# Side-chain preferences of a minibinder against YhjQ

## The starting design

The starting design was a minibinder of 88 residues, modelled with its first two helices and their connecting loop laid against a helical surface of the target, the cellulose synthase operon protein YhjQ from Gammaproteobacteria. All structures and binding outcomes described here were predicted computationally, and none was measured.

Target sequence: MKVIAVVSAKGGVGKSTLAANLSAALHQQGRMLLTIDLDPQNALQHHFAEVAGEARPRMLEGVSAADTDWKAICQPSTAGVFFLPYGAVEEKRRRLFEQELERDQDWLARHLSDLHLVDDAIVVIDTPPGPSPYLQQALAVANLALVVTLCDAASYTAMPMIDGLIRTYAAERPDFLGSAYVINQVDSSRQLSKDITQIMHNILGPQILGIVHRDQAISEALAYNRDVLRYDPHGQGCHDILECARAIAARLAADTRHEQRS

Starting binder sequence: GPVEDMLIATFEMQLTLLEQIKQSLPPSSASFKELRAAVLETMRETLEMLAAAIQASAEAADSEDEIAEIGENRRILAEQRAEYRRLQ

Folding the sequences together gives this model.
């Protein structure tokens, strides 16, 4: 399996939306996809909540619950992506869970190992913004860190912090392929956005995986609990996400060829 | 420690962000002024966090190696503060 940690320096960048839509796009390429929600906001489930003909309860048991069997709580989706929700937990349980993660740096690695996923499976892990025990767990197992950012001043100033966290928790691992960036919600009509995008290209170069333009279809798809690939298959947002997924797959395939040659 | 090392490195990367603004945008542009001000404010915050992290480590230190590390980190903070002042 290959593990992608979806990370961001700040909130409000559309990270969970991209994690869900990229997972759907990677699945369309024929990969087994498991998406794991490590964000206490418990929002990833809403991207996969479309069900045929019936409403069902939204109180899903998740990875945050005590003594959870991940095989039993894993959810299929109409997108073909399997997902593990964070789950609805009370604040007291959330604090205890975070303390458990701080004491047990191997928690996520063990649970992933116990799933016995097929060799070509992709795991996408959504994390809360900024530093957390969740981010540390995800980066400790990641093959690729996918940084979601905007082209605004706050996002530009936050780049060093997220880069420092990736360097601390992932960079020394031999199976870590590196980081890649997606610039989300790009609005080409604003001069500041154009200028920041150009500076980011100058700094990051080939680490920029792609750009996702601002597209109302992406937020509309979420309102219907769908990915944008099925909601608006001919739109800009769909195109941008498919291009980013193709770039991810190319980076993962390059590593597979290297392993076979050794 | 690890927190101080991360904050020290963060400030050095913020200096790189300022150089990229200078190389990419005219100083008279609104984008230059806005980005430069945003990076400088974040650098100020980084120095405050570093000072707080060093103080917390100083309160917990009880070995000669830990005390020596605090002294080194205080020296680095002073150097970074001086650089920050030069950018004003």
């Amino acid at each position: 399996m290959k593990v992608i940690a979806v990370v961001s320096a700040k909130g409000g960048v559309g990270k969970s939306t991209l994690a869900a839509n990229l997972s759907a796009a990677l699945h369309q390429q024929g990969r087994m996809l498991l998406t794991i929600d490590l964000d206490p906001q418990n929002a990833l489930q809403h991207h996969f909540a479309e069900v045929a003909g019936e409403a069902r309860p939204r109180m899903l048991e998740g990875v945050s619950a005590a003594d959870t069997d991940w095989k039993a709580i894993c959810q299929p989706s109409t997108a073909g992506v399997f997902f593990l929700p964070y789950g609805a937990v009370e604040e007291k349980r959330r604090r205890l869970f975070e303390q458990e993660l701080e004491r047990d740096q191997d928690w996520l690695a063990r649970h992933l190992s116990d799933l016995h996923l097929v060799d070509d499976a992709i795991v996408v892990i959504d994390t809360p913004p900024g530093p957390s025990p969740y981010l540390q767990q995800a980066l400790a197992v990641a093959n690729l860190a996918l940084v979601v950012t905007l082209c605004d001043a706050a996002s530009y100033t936050a780049m060093p912090m997220i880069d420092g966290l990736i360097r601390t928790y992932a960079a020394e691992r031999p199976d870590f392929l590196g980081s890649a960036y997606v610039i989300n919600q790009v609005d080409s009509s604003r001069q500041l956005s154009k200028d920041i995008t150009q500076i980011m290209h100058n700094i990051l170069g080939p680490q920029i995986l792609g750009i996702v333009h601002r597209d109302q279809a992406i937020s509309e798809a979420l309102a219907y609990n769908r990915d944008v690939l099925r909601y608006d298959p001919h739109g800009q947002g769909c195109h941008d996400i498919l291009e980013c997924a193709r770039a991810i797959a190319a980076r993962l395939a390059a590593d597979t060829r290297h392993e076979q040659r050794s | 420690g690890p927190v101080e090392d991360m904050l020290i490195a963060t400030f050095e990367m913020q200096l790189t962000l300022l150089e990229q603004i200078k190389q990419s945008l005219p100083p008279s542009s609104a984008s230059f002024k806005e980005l430069r001000a945003a990076v400088l404010e974040t650098m100020r915050e980084t120095l405050e966090m570093l000072a707080a992290a060093i103080q917390a480590s100083a309160e917990a230190a009880d070995s000669e190696d830990e005390i020596a590390e605090i002294g080194e980190n205080r020296r680095i903070l002073a150097e970074q503060r001086a650089e920050y002042r030069r950018l004003q």

Helix 1 of the binder ran across the site, placing M6 against target L165, M13 against target P160 and D163, and L17 and I21 against target Y156. Near the turn, binder Q20, S24 and L25 covered a stretch formed by target I203, I199 and D195. On helix 2, binder S31 hydrogen-bonded to target D195, while binder L35, V39 and T42 lay over target A153, Y156, T157 and I196. Each candidate carried one mutation of the running best and was compared with it.

## Helix 2 and the connecting loop

The first candidate carried A38N, at a helix 2 alanine that only grazed target A153 and T157. With this mutation, the binder was predicted to bind less avidly. The asparagine settled against target A153, and helix 1 gained contacts with target G164 and P160. The cost of partly burying a polar amide without a hydrogen-bond partner may have outweighed these additions.

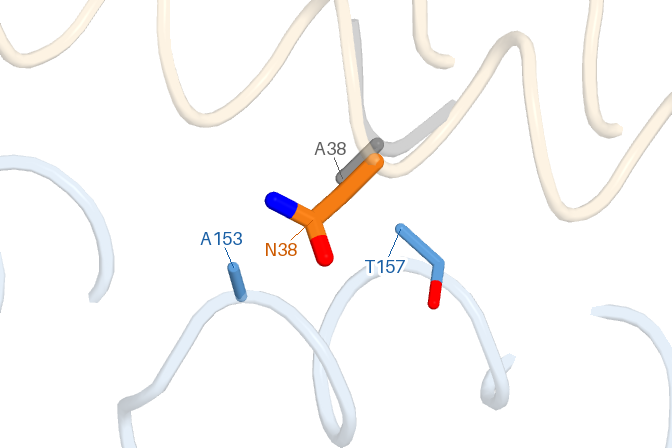
A38N beside target A153 and T157, with the old side chain in gray, the new one in orange and target residues in blue. The close-ups each come from a single predicted structure, whose polar contacts are dashed; only those that persist from model to model count as bonds in the text.

S31Y replaced the helix 2 serine that rested against target D195 and hydrogen-bonded to it. Against the running best, modelled binding was far weaker. The candidate could not be placed reliably on the target, so its contacts could not be read, but an aromatic ring was plausibly too large for a position so close to the aspartate.

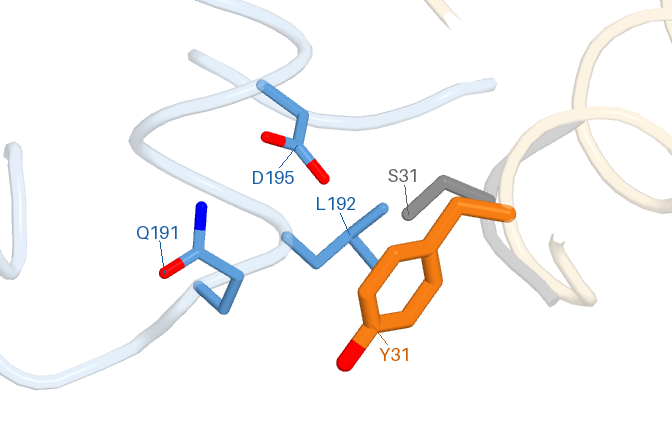
S31Y with target Q191, L192 and D195.

In the loop, L25M altered a leucine that lay across target D195 and I199. Our calculations indicated that it disfavored complex formation. Methionine kept the contact with I199 but not with D195, which suggested that the branched leucine fitted this spot better than a flexible, unbranched chain.

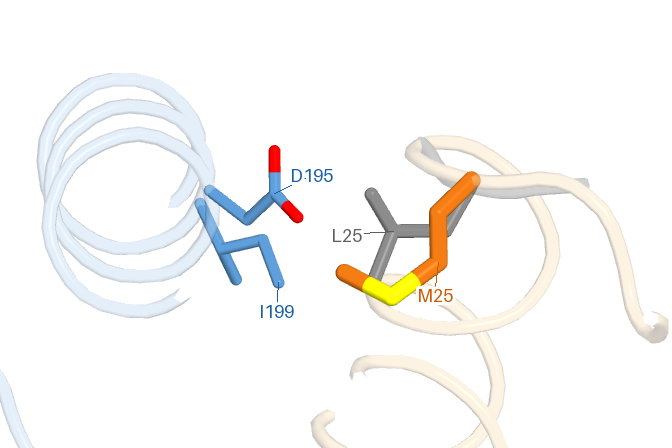
L25M with target D195 and I199.

## Helix 1 along the target's Y156 to T168 stretch

M6I changed the methionine near the binder's N-terminus that touched target L165. After this mutation, the binder was expected to hold the target about as tightly as the running best did, and methionine was kept. Isoleucine met target G164 and T168 instead, while binder T10 reached target P160 and binder T42 hydrogen-bonded to target T157. One hydrophobic arrangement seemed to have been traded for another of similar worth.

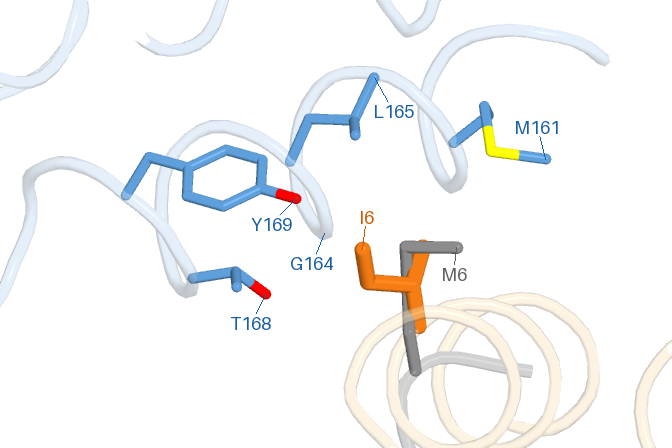
M6I with target M161, G164, L165, T168 and Y169.

I21F placed a phenylalanine where isoleucine had leaned on target Y156. The resulting binder likely bound more loosely, according to the prediction. The ring touched target Y156 and I199, and binder T10 and A38 gained contacts, but binder V39 lost its hold on Y156. The larger residue may have disturbed the way both helices closed around that tyrosine.

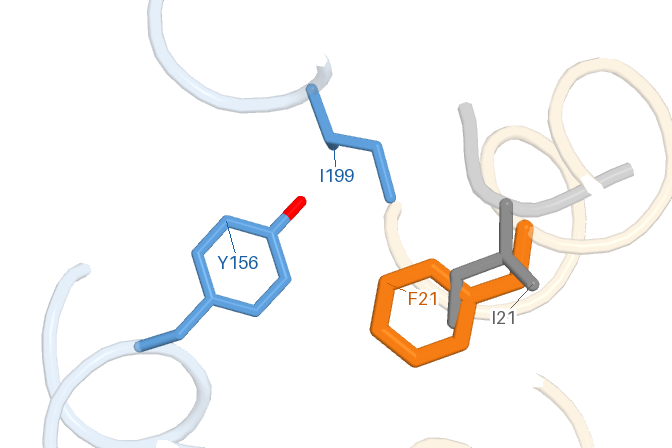
I21F with target Y156 and I199.

L17V shortened a leucine that sat against target Y156 and P160 and made a backbone hydrogen bond to Y156. Predicted affinity diminished relative to the running best, which was still the starting design. No dependable bound arrangement emerged. Valine's shorter reach and lower helix propensity were both possible causes.

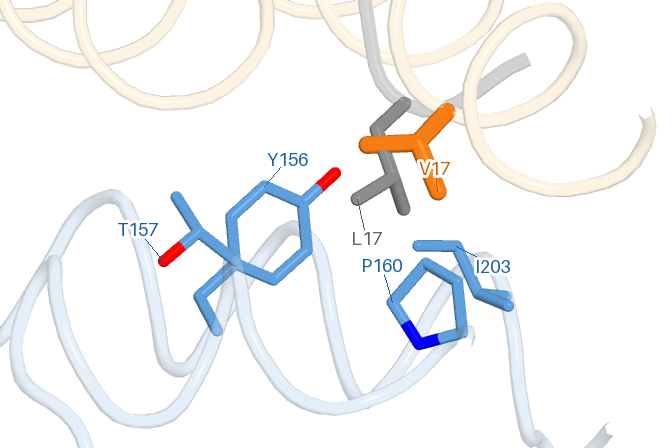
L17V with target Y156, T157, P160 and I203.

A9Y introduced a tyrosine at an alanine that scarcely reached target R167. With this mutation, the binder was predicted to bind more avidly, and the candidate became the running best. The tyrosine hydrogen-bonded to target D163 and lay against D163, G164 and R167. Binder M13 gave up its contact with D163, while target T157 gained packing from binder L17 and a hydrogen bond from binder T42. Because glycine has no side chain, G164 probably left room for a broad ring within reach of a polar partner.

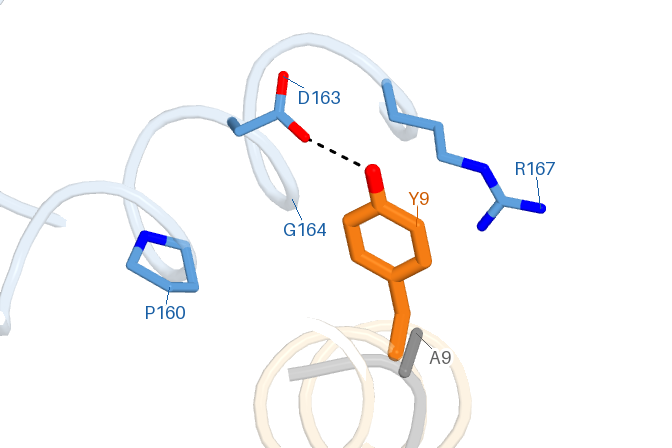
A9Y with target P160, D163, G164 and R167.

## Around target T157 and Y156

Q14L, made on the A9Y background, replaced a helix 1 glutamine that contacted target P160. Compared with the running best, computed binding was stronger, and the mutation was carried forward. Leucine touched both target P160 and T157, the latter in place of binder L17. A nonpolar side chain presumably suited the proline ring and the threonine methyl group better than an amide had.

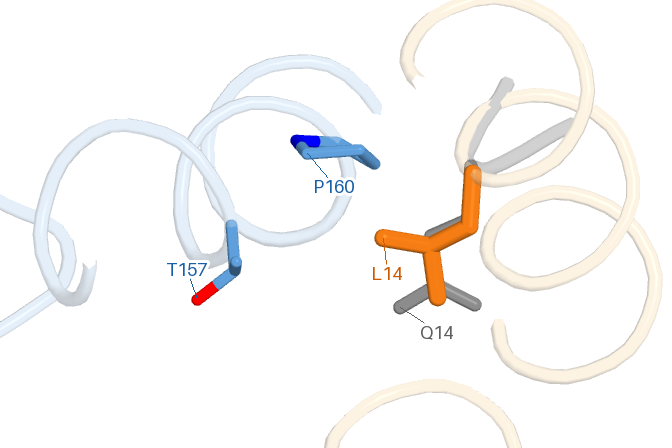
Q14L with target T157 and P160.

T42H exchanged the helix 2 threonine that now both touched target T157 and hydrogen-bonded to it. The calculations indicated that complex formation became less favorable. Histidine kept both kinds of interaction and added a hydrogen bond to the backbone of T157, so the contacts did not explain the result.

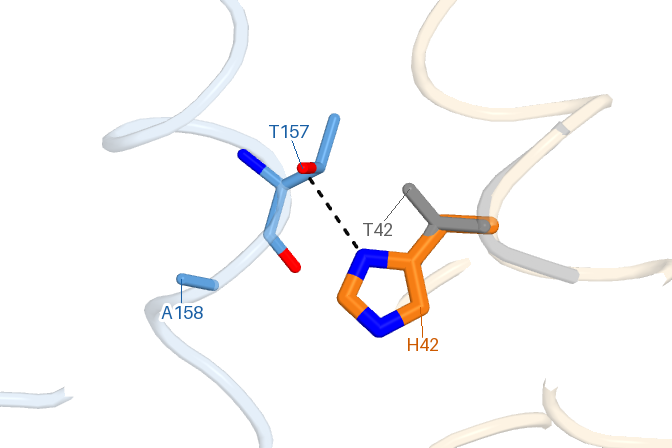
T42H with target T157 and A158.

I21F was then tested with A9Y+Q14L in place, where the isoleucine still rested on target Y156. In the model, the mutant held the target far more loosely than the running best did. Phenylalanine stayed on Y156, but binder V39 again parted from that residue, and binder S24 left target I199. New contacts from binder M6, T10 and E34 did not compensate. The repeated loss at V39 was consistent with crowding around the target tyrosine.

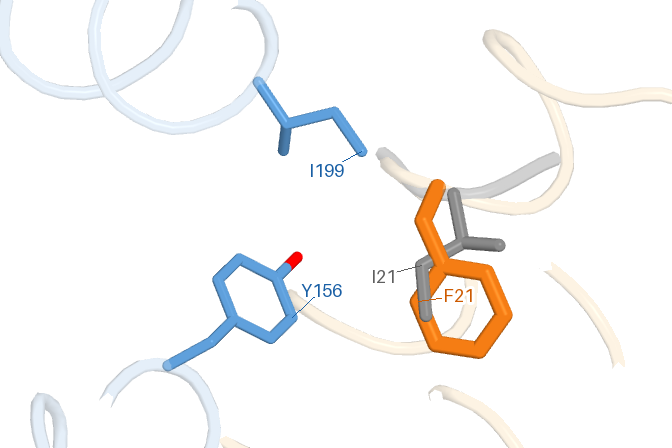
I21F on the A9Y+Q14L background, with target Y156 and I199.

I21V removed one carbon from the same isoleucine beside target Y156. After this mutation, the binder likely bound tighter, as computed, and A9Y+Q14L+I21V became the running best. Valine preserved the Y156 contact, and the distant binder M6 picked up target G164. The contacts alone said little about the gain, but together with both phenylalanine candidates it suggested that a compact side chain here let the helices seat more comfortably.

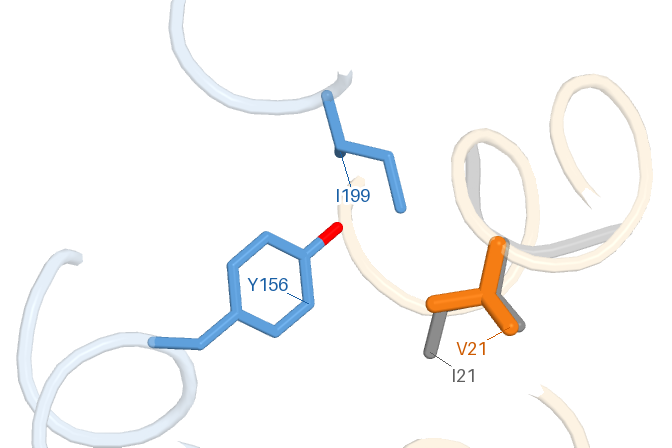
I21V with target Y156 and I199.

## The ends of the helix 1 contact surface

M6I was revisited on this background, in which the methionine touched target G164 and L165. Predicted affinity was retained at about the same level, and the running best was unchanged. Isoleucine kept those neighbors and added target T168 and Y169, while binder Y9 regained packing against target D163. As before, the position appeared to accept either hydrophobic residue.

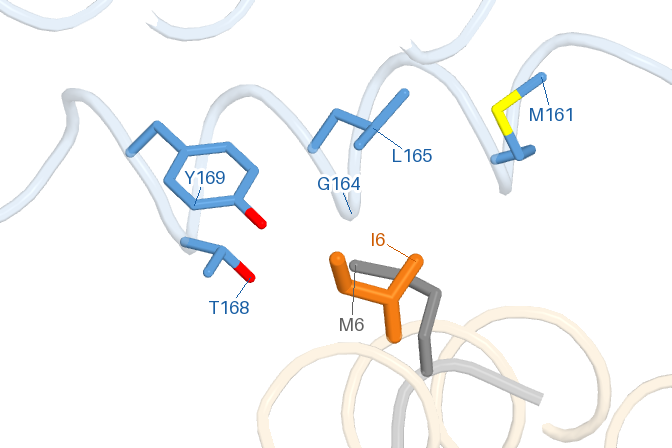
M6I on the A9Y+Q14L+I21V background, with target G164, L165, T168 and Y169.

Q20M replaced a glutamine that lay against target I203. With methionine there, the binder was expected to bind much as before, and the mutation was not kept. The new side chain reached target N202 as well as I203. The two residues are similar in length, and that may have mattered more here than polarity.

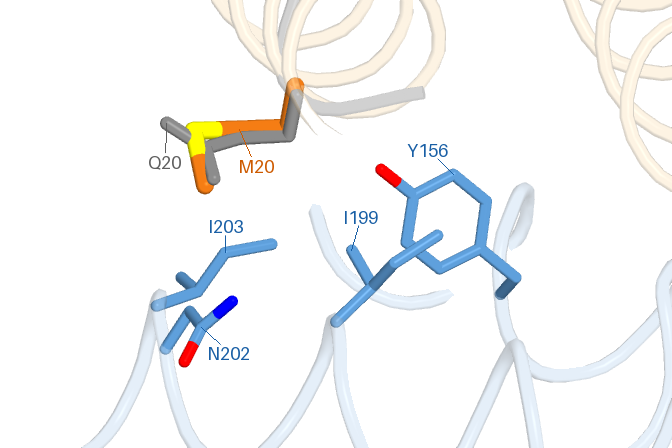
Q20M with target Y156, I199, N202 and I203.

## Around target L192 and D195

E34K reversed the charge of a helix 2 glutamate that only brushed target A153 and L192. Set against the running best, modelled binding was about equivalent. Lysine rested on L192, probably through the aliphatic part of its side chain, and formed no salt bridge with the target, so charge seemed to count for little here.

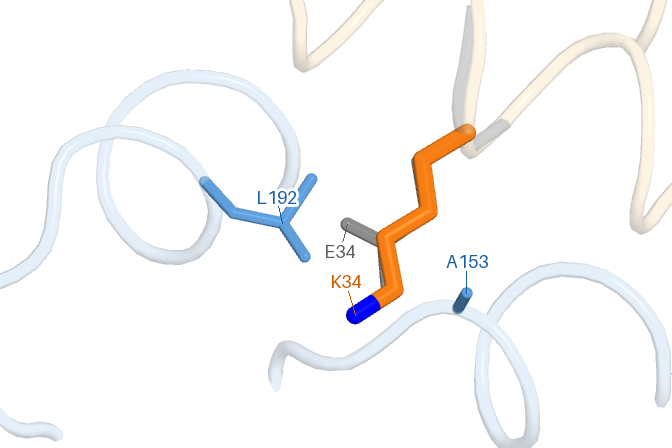
E34K with target A153 and L192.

E34M put an uncharged residue in place of the same glutamate at the fringe of target A153 and L192. Our calculations indicated that it was roughly neutral toward complex formation, and glutamate was kept. Like lysine, methionine contacted L192, which implied that this peripheral contact contributed little.

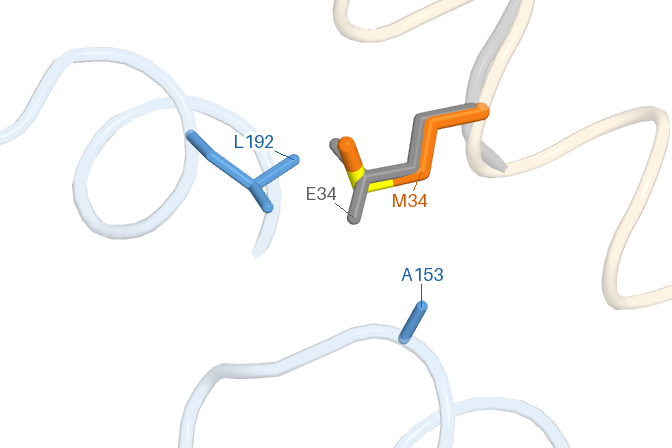
E34M with target A153 and L192.

L25R brought a positive charge to the loop position where leucine spanned target D195 and I199. Afterward, the binder was predicted to hold the target far more loosely than the running best did. Arginine formed a salt bridge with D195, but the packing on I199 disappeared, and binder L35 lost a contact it had by then acquired with target L192. An ion pair probably could not repay the lost hydrophobic packing. As with methionine, the replacement failed to cover both of the leucine's partners.

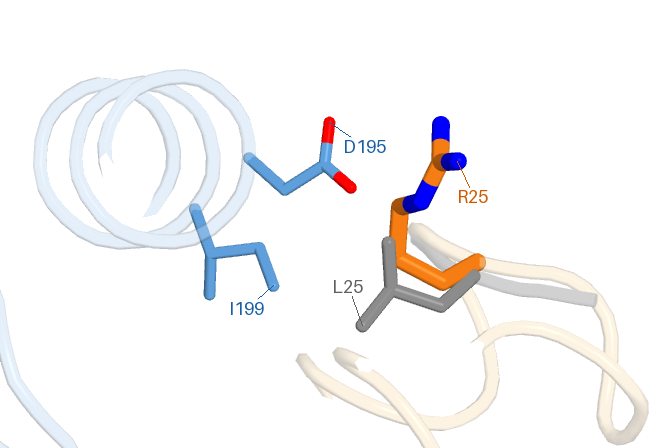
L25R with target D195 and I199.

S31Q substituted a longer polar residue for the serine hydrogen-bonded to target D195. The prediction was that this binder likely bound more loosely. Glutamine lay against target L192 and made no bond to D195, although binder Y9 gained packing on target D163. Taken with S31Y, this suggested that the position needed a side chain short enough to present its hydroxyl directly to the aspartate.

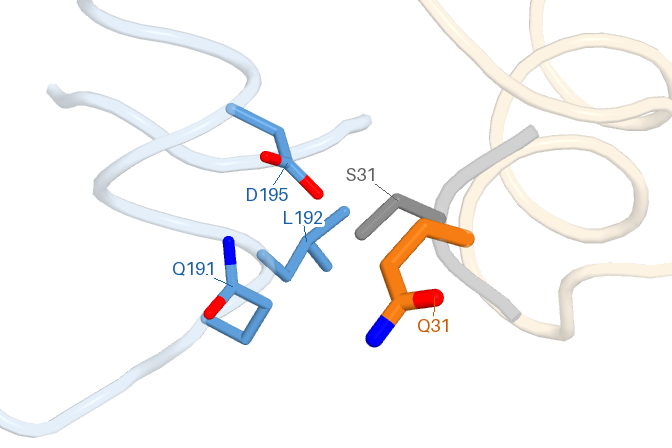
S31Q with target Q191, L192 and D195.

## The interface as a whole

The best design overall was A9Y+Q14L+I21V. It was predicted to bind far better than the starting design, and its interface was modelled with confidence.

Final binder sequence: GPVEDMLIYTFEMLLTLLEQVKQSLPPSSASFKELRAAVLETMRETLEMLAAAIQASAEAADSEDEIAEIGENRRILAEQRAEYRRLQ

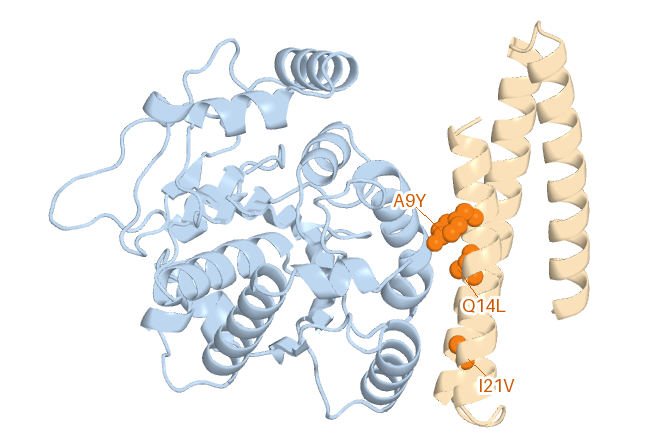
The final complex, with the target in pale blue, the binder in pale orange and the side chains of A9Y+Q14L+I21V as orange spheres.

The predictions favored a binder that enclosed target Y156, T157 and P160 in aliphatic side chains of the appropriate size: leucine at binder positions 14 and 17 and the compact valine at 21. Binder M13, L35 and V39 completed this patch but were never varied. On one side of it, the models favored tyrosine at binder position 9, lying over target G164 and R167 and hydrogen-bonding to D163. On the other, they favored leucine at 25 across target D195 and I199, and serine at 31 as a hydrogen-bond partner for D195. Beside target T157, alanine at binder position 38 and threonine at 42 were preferred to asparagine and histidine, respectively.

Binder positions 6, 20 and 34 tolerated the substitutions tried without predicted benefit. The predictions argued against an aromatic ring at 21, larger residues at 31, a shorter residue at 17, and flexible or charged replacements at 25. An added hydrogen bond or salt bridge did not by itself improve computed binding, which appeared to depend more on how well each side chain fitted the space the target offered.